Side-chain replacements in a minibinder against a TnsA endonuclease-like protein

The starting design was a helical minibinder of 63 residues, modelled against a TnsA endonuclease-like protein from Paracoccaceae. All structures and binding changes described here came from computation, and none was measured.

Target sequence: MSVYTGPEYNPPKRSVAKRKVSVASTQHFCGQTVVPDGENGRIIVTESHLEFVWAIYLLTLPWVQTLEEQVLFMWVNDAGERVEKYFDFVIVTTDGRRIACEVKPVIRLESGRVVNELSQIAAQIGGTFDEVRLLTDEGLDAISRFNAETIYAMRGADAEADLAAEAVIGQLIGASTLADMTRCIGLGSRGMRALVRKIGKREITLCEHQRICGKSFVRKTGVSQ

Starting binder sequence: SEEEEIRAKMEELKEALKEYVETGDEAVLEKVRYLIKELYLYASDEVEKAVNEAKKKIKEAEQ

The binder lay against the target mainly through its second helix. There, L41 packed against target M192, V196 and I212 and made a backbone-to-backbone hydrogen bond with G214. Binder K37 and E38 formed salt bridges with target E149 and R193, respectively, while Y34, Y40 and the loop residue A43 added packing. The first helix approached target S189 and R193. Each step began from the best design so far, called the parent sequence, and every replacement was in the binder.

The first step combined K9R, E30P and Y40K. K9 had sat near the like-charged target R193, E30 had grazed target Y4, and Y40 had packed against target F146 and R211, hydrogen bonding to the latter. This binder was predicted to underperform the parent sequence in binding the target. It had no reliable pose, so new contacts could not be read. Proline inside a helix removes a backbone hydrogen bond, and lysine at 40 might have been repelled by target R211, but neither cause was isolated.

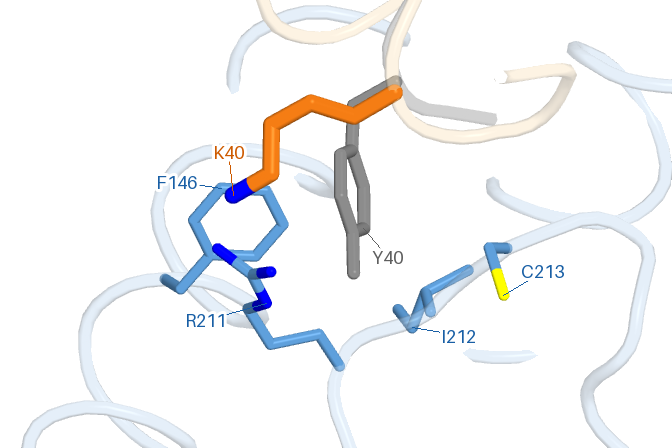
Y40K, laid onto the parent's pose near target F146, R211, I212 and C213, with the old side chain gray, the new one orange and target residues blue. In every panel, a dashed line is a polar contact in that particular model; the description keeps to bonds found in a majority of the models.

Next came A27E and A43P. A27, in the second helix, had only brushed target S2, and A43 had rested on target C213. The variant's affinity was estimated to be lower than that of the parent sequence, and its placement was uncertain. Proline may have constrained the loop unfavorably, although the added charge at 27 could also have contributed.

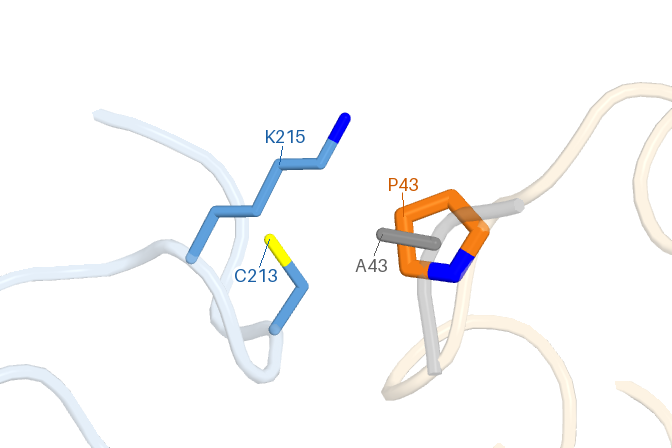
A43P, laid onto the parent's pose beside target C213 and K215.

The third step made K31V, Y34I and L41I. K31 and Y34 had both packed on target Y4, with Y34 also reaching G6, P7, A153 and M154, while L41 had occupied the hydrophobic patch around target M192. This variant was expected to bind about as well as the parent sequence, which was retained. In a different pose, V31 and I34 made no lasting contact, but I41 kept leucine's partners and backbone hydrogen bond and added target C213. This suggested that the patch accepted either isomer and that contact with target Y4 was dispensable.

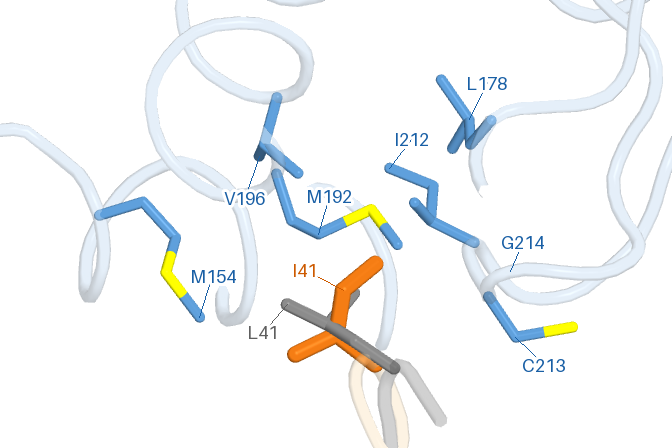
L41I among target M154, L178, M192, V196, I212, C213 and G214.

K31F, Y34E and K37W followed. The old residues at 31 and 34 had shared target Y4, and K37 had lain against target E149 in a salt bridge. The binder carrying them was predicted to bind less well than the parent sequence and could not be placed with confidence. Tryptophan cannot form that salt bridge, and glutamate at 34 would have brought a charge toward nonpolar target A153 and M154. Either could have been costly.

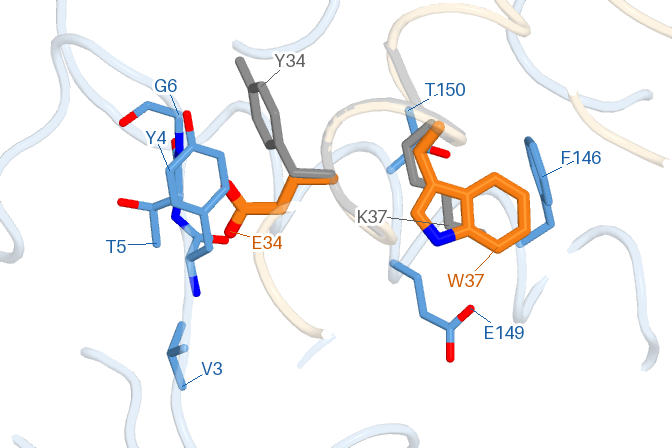
K37W and Y34E, laid onto the parent's pose near target Y4, F146, E149 and T150.

The fifth step introduced E30M, Y34F and Y40R. E30 had made marginal contact with target Y4, Y34 had bridged target Y4 and M154, and Y40 had leaned on target F146 and R211. Affinity was estimated to fall below that of the parent sequence, and no dependable pose emerged. As in the first step, a positive charge had been introduced near target R211, a plausible but unproven liability.

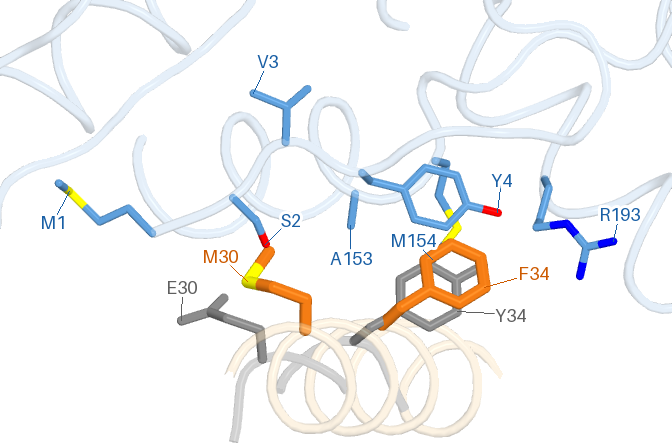
Y34F and E30M with target S2, Y4, A153, M154 and R193.

The sixth step paired Y40Q with V47A. Y40 had supplied packing on target F146 and a hydrogen bond to R211, whereas V47, in the third helix, had no persistent target contact. The variant was expected to bind far more tightly than the parent sequence and took its place. Q40 kept F146 but released R211, and the pose shifted. Binder K37 now also packed on target T150 and A153, L41 reached M154, and A43 reached K215. Smaller side chains may have let the second helix settle more closely, though the credit could not be divided between the two replacements.

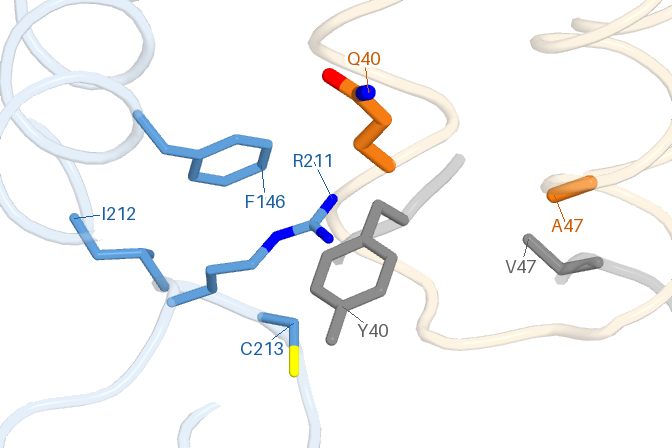
Y40Q and V47A, with target F146, R211, I212 and C213.

On this new parent, K37M, Q40W and L41M were tried together. K37 had been paired with target E149, Q40 had touched F146, and L41 had nestled among M154, M192, V196 and I212. The resulting binder was predicted to underperform the parent sequence by a wide margin, with no trustworthy pose. Greater hydrophobicity apparently did not make up for a lost salt bridge and altered shapes at the center of the interface.

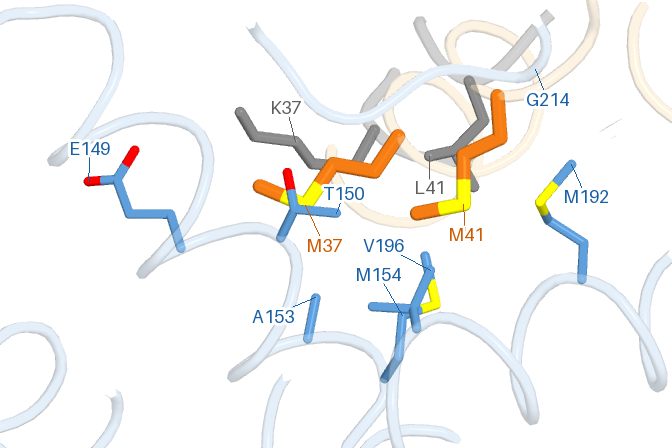
L41M and K37M near target E149, T150, A153, M154, M192 and V196.

The eighth step made K37P, L41W and A43Y, replacing the partner of target E149, the leucine in the hydrophobic patch, and the alanine against target C213 and K215. The estimated affinity was far lower than that of the parent sequence. In a shifted pose, P37 touched only target M154. W41 kept M192 and the G214 hydrogen bond but traded M154, V196 and I212 for L178 and C213, and Y43 lay on R211 and C213. Binder Y34 and E38 gained hydrogen bonds, yet Y34 left target A153 and M154. The large rings and the helical proline probably spoiled the fit despite these new contacts.

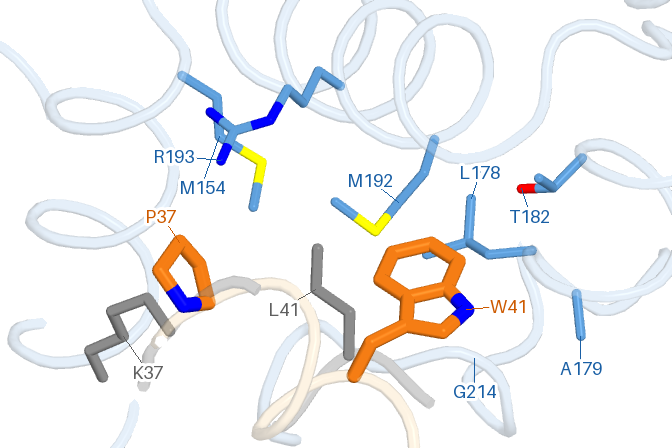
L41W and K37P with target M154, L178, M192, R193 and G214.

Q40M was then tested alone, at the position where glutamine had packed on target F146. This variant was expected to bind much less tightly than the parent sequence. M40 still packed on F146, so the contacts did not explain the loss. The two side chains are similar in length, which suggested that glutamine's polar amide suited this spot better than a nonpolar tip.

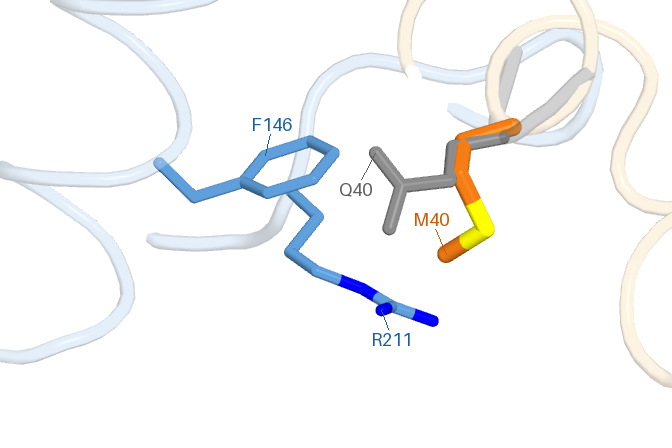
Q40M beside target F146 and R211.

The tenth step was E12A, at a first-helix residue with no consistent target contact. The binder carrying it was predicted to outperform the parent sequence and was carried forward. A12 did not engage the target either, but binder K9 gained a hydrogen bond to target S189, while Y34 lost one to target R193. The effect seemed indirect. Alanine favors helices, and removing a glutamate about one turn from K9 may have freed that lysine to face the target.

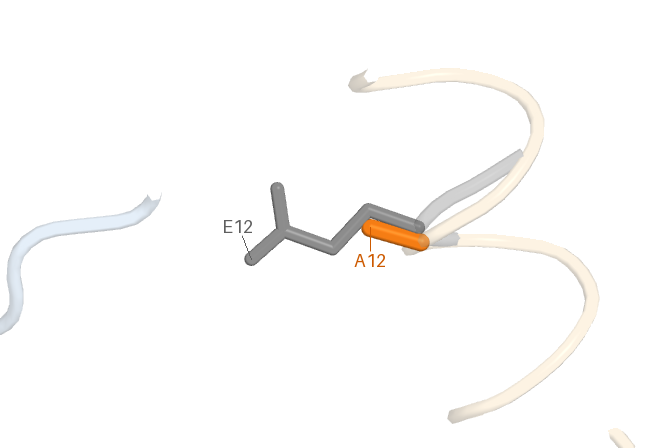
E12A, with no target residue near enough to be drawn.

E5S and K9Y came next. E5 had hydrogen bonded to the backbone of target S189, and K9 had bonded to the same serine while sitting near R193. Affinity was estimated to be far below that of the parent sequence. S5 made no stable contact, whereas Y9 packed on S189 and hydrogen bonded to both it and R193. The pose shifted, and binder A43 lost target K215. Relieving a like-charge pairing looked attractive locally, but the changes may have pulled the binder out of position elsewhere.

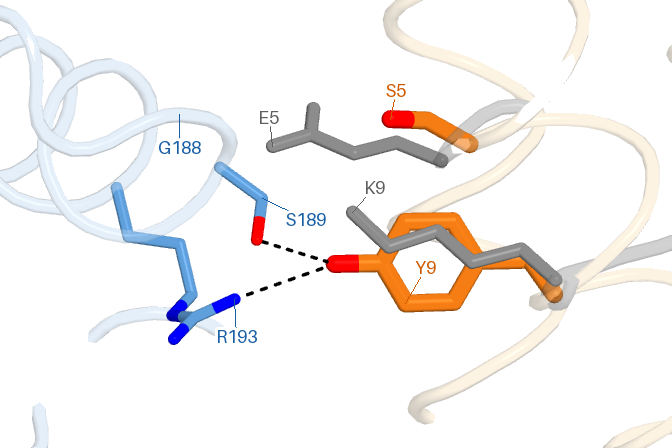
K9Y and E5S with target G188, S189 and R193.

The twelfth step combined E5K, E38M and L41M. E5 had bonded to target S189, E38 had packed on M154 and paired with R193, and L41 had filled the hydrophobic patch. The variant was expected to bind far more weakly than the parent sequence, and its pose was unresolved. Removing both glutamates and adding a lysine probably made the binder a poorer match for positive R193. Methionine at 41 had again accompanied a large drop, though never on its own.

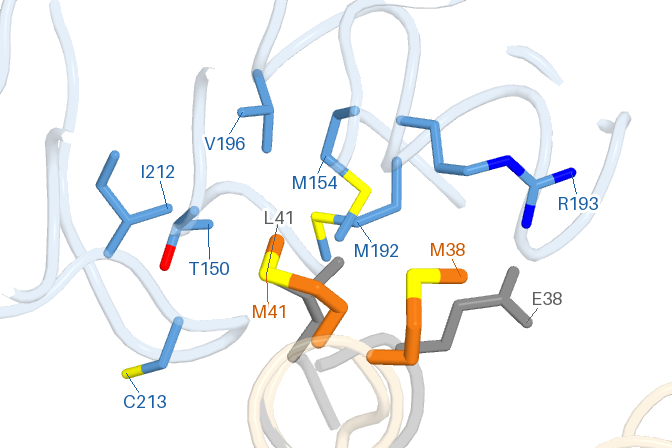
L41M and E38M among target M154, M192, R193, V196 and I212.

Y34F, A43E and S44I were then made together. Y34 had packed on target Y4, A153 and M154, A43 had touched K215, and the loop residue S44 had no regular partner. This binder was predicted to fall far short of the parent sequence and lacked a credible pose. Glutamate might have paired with target K215, but no benefit appeared, and two adjacent changes may have distorted the loop.

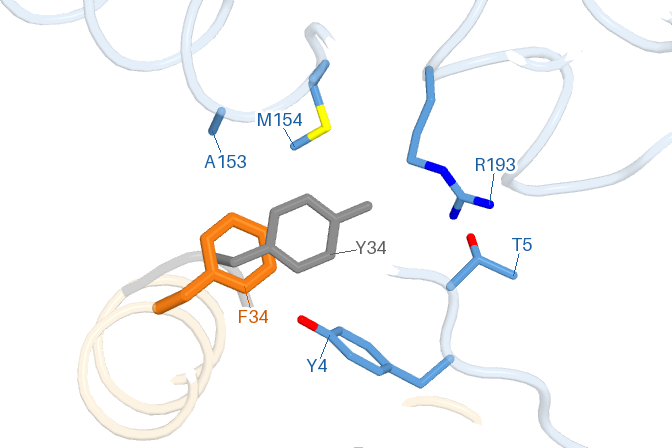
Y34F, laid onto the parent's pose near target Y4, T5, A153, M154 and R193.

The fourteenth step introduced E5M, K31M and Y42A. E5 had bonded to the backbone of target S189, K31 had rested on Y4, and Y42 had skimmed S189. The estimated affinity was much lower than that of the parent sequence, with no settled placement. These peripheral contacts offered little explanation, although losing the large ring at 42 might have loosened the binder's own packing.

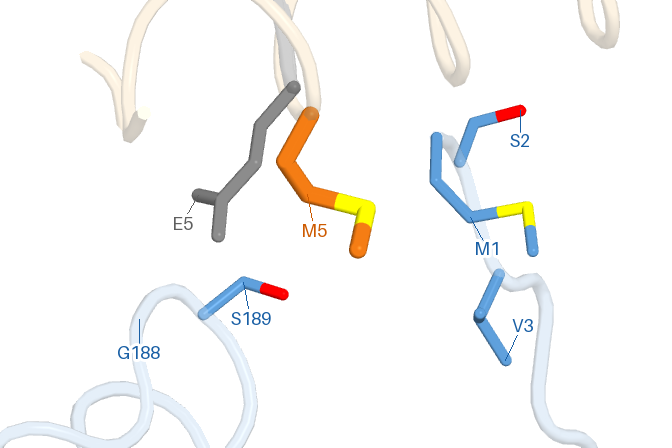
E5M, laid onto the parent's pose near target M1, S2, V3, G188 and S189.

L17A, A27K and Y34F followed. Neither L17 nor A27 had held a target contact in this parent, while Y34 had lain on target Y4, A153 and M154. The variant was expected to bind more tightly than the parent sequence and replaced it. A17 and K27 remained out of contact, F34 packed on target M154 and R193, and binder E5 lost its hydrogen bond to S189. Phenylalanine plausibly suited the methionine and the arginine's hydrocarbon stem. Its share of the gain was unknown, but Y34F was evidently not harmful in every combination.

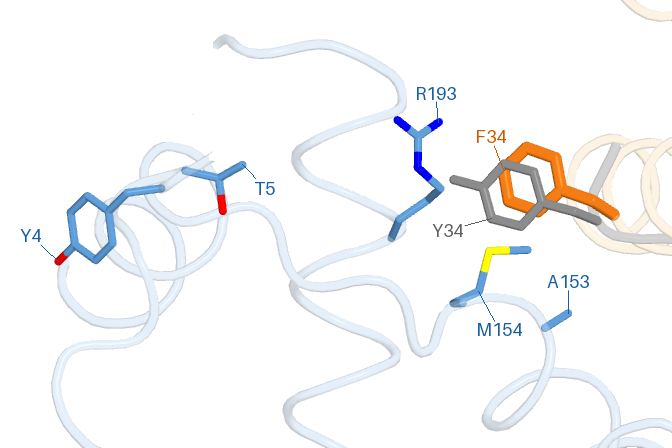
Y34F with target Y4, T5, A153, M154 and R193.

The sixteenth step tested S44I alone, at the loop serine that had no sustained target contact. The binder carrying it was predicted to underperform the parent sequence greatly, and no convincing pose was found. Serine often caps the start of a helix, which the bulky, nonpolar isoleucine cannot do, so the loop may have lost its shape. This replacement could also have accounted for the thirteenth step's result.

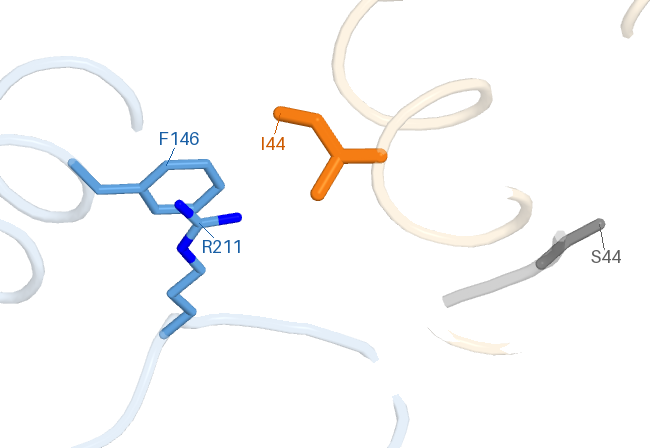
S44I, laid onto the parent's pose near target F146 and R211.

The best design overall came from the fifteenth step and carried E12A, L17A, A27K, Y34F, Y40Q and V47A. It had a confidently modelled interface and was predicted to bind far better than the starting design.

Final binder sequence: SEEEEIRAKMEALKEAAKEYVETGDEKVLEKVRFLIKELQLYASDEAEKAVNEAKKKIKEAEQ

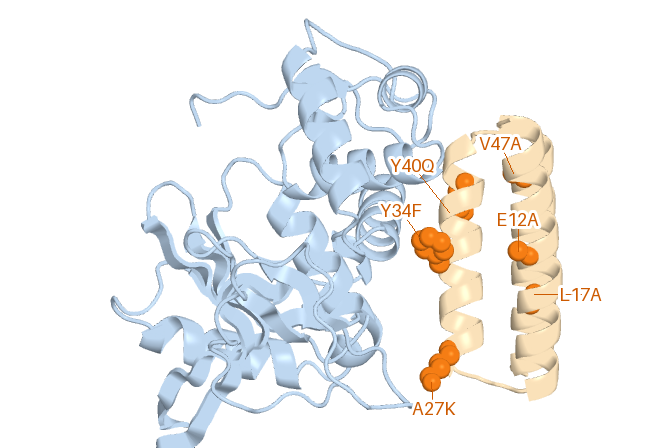
The whole final complex, with the target pale blue, the binder pale orange and side chains that differ from the start as orange spheres.

For this target, the predictions favored an interface carried by the binder's second helix. They favored a branched aliphatic residue at 41, with leucine covering target M154, M192, V196 and I212 and its backbone bonded to G214. Beside it, the best design kept K37 for target E149, T150 and the F146 backbone, and E38 for target R193, though neither was varied alone. Neutral, polar glutamine was preferred at 40 against target F146, and phenylalanine at 34 fitted against M154 and R193. Binder K9 reached target S189 in designs with alanine at 12, and the loop fared best with small A43 and S44. The clearest things to avoid were methionine at 40 and isoleucine at 44. Evidence from combined replacements also argued against prolines in or just after the second helix, positive charge at 40, bulky rings at 40, 41 and 43, and loss of either salt bridge.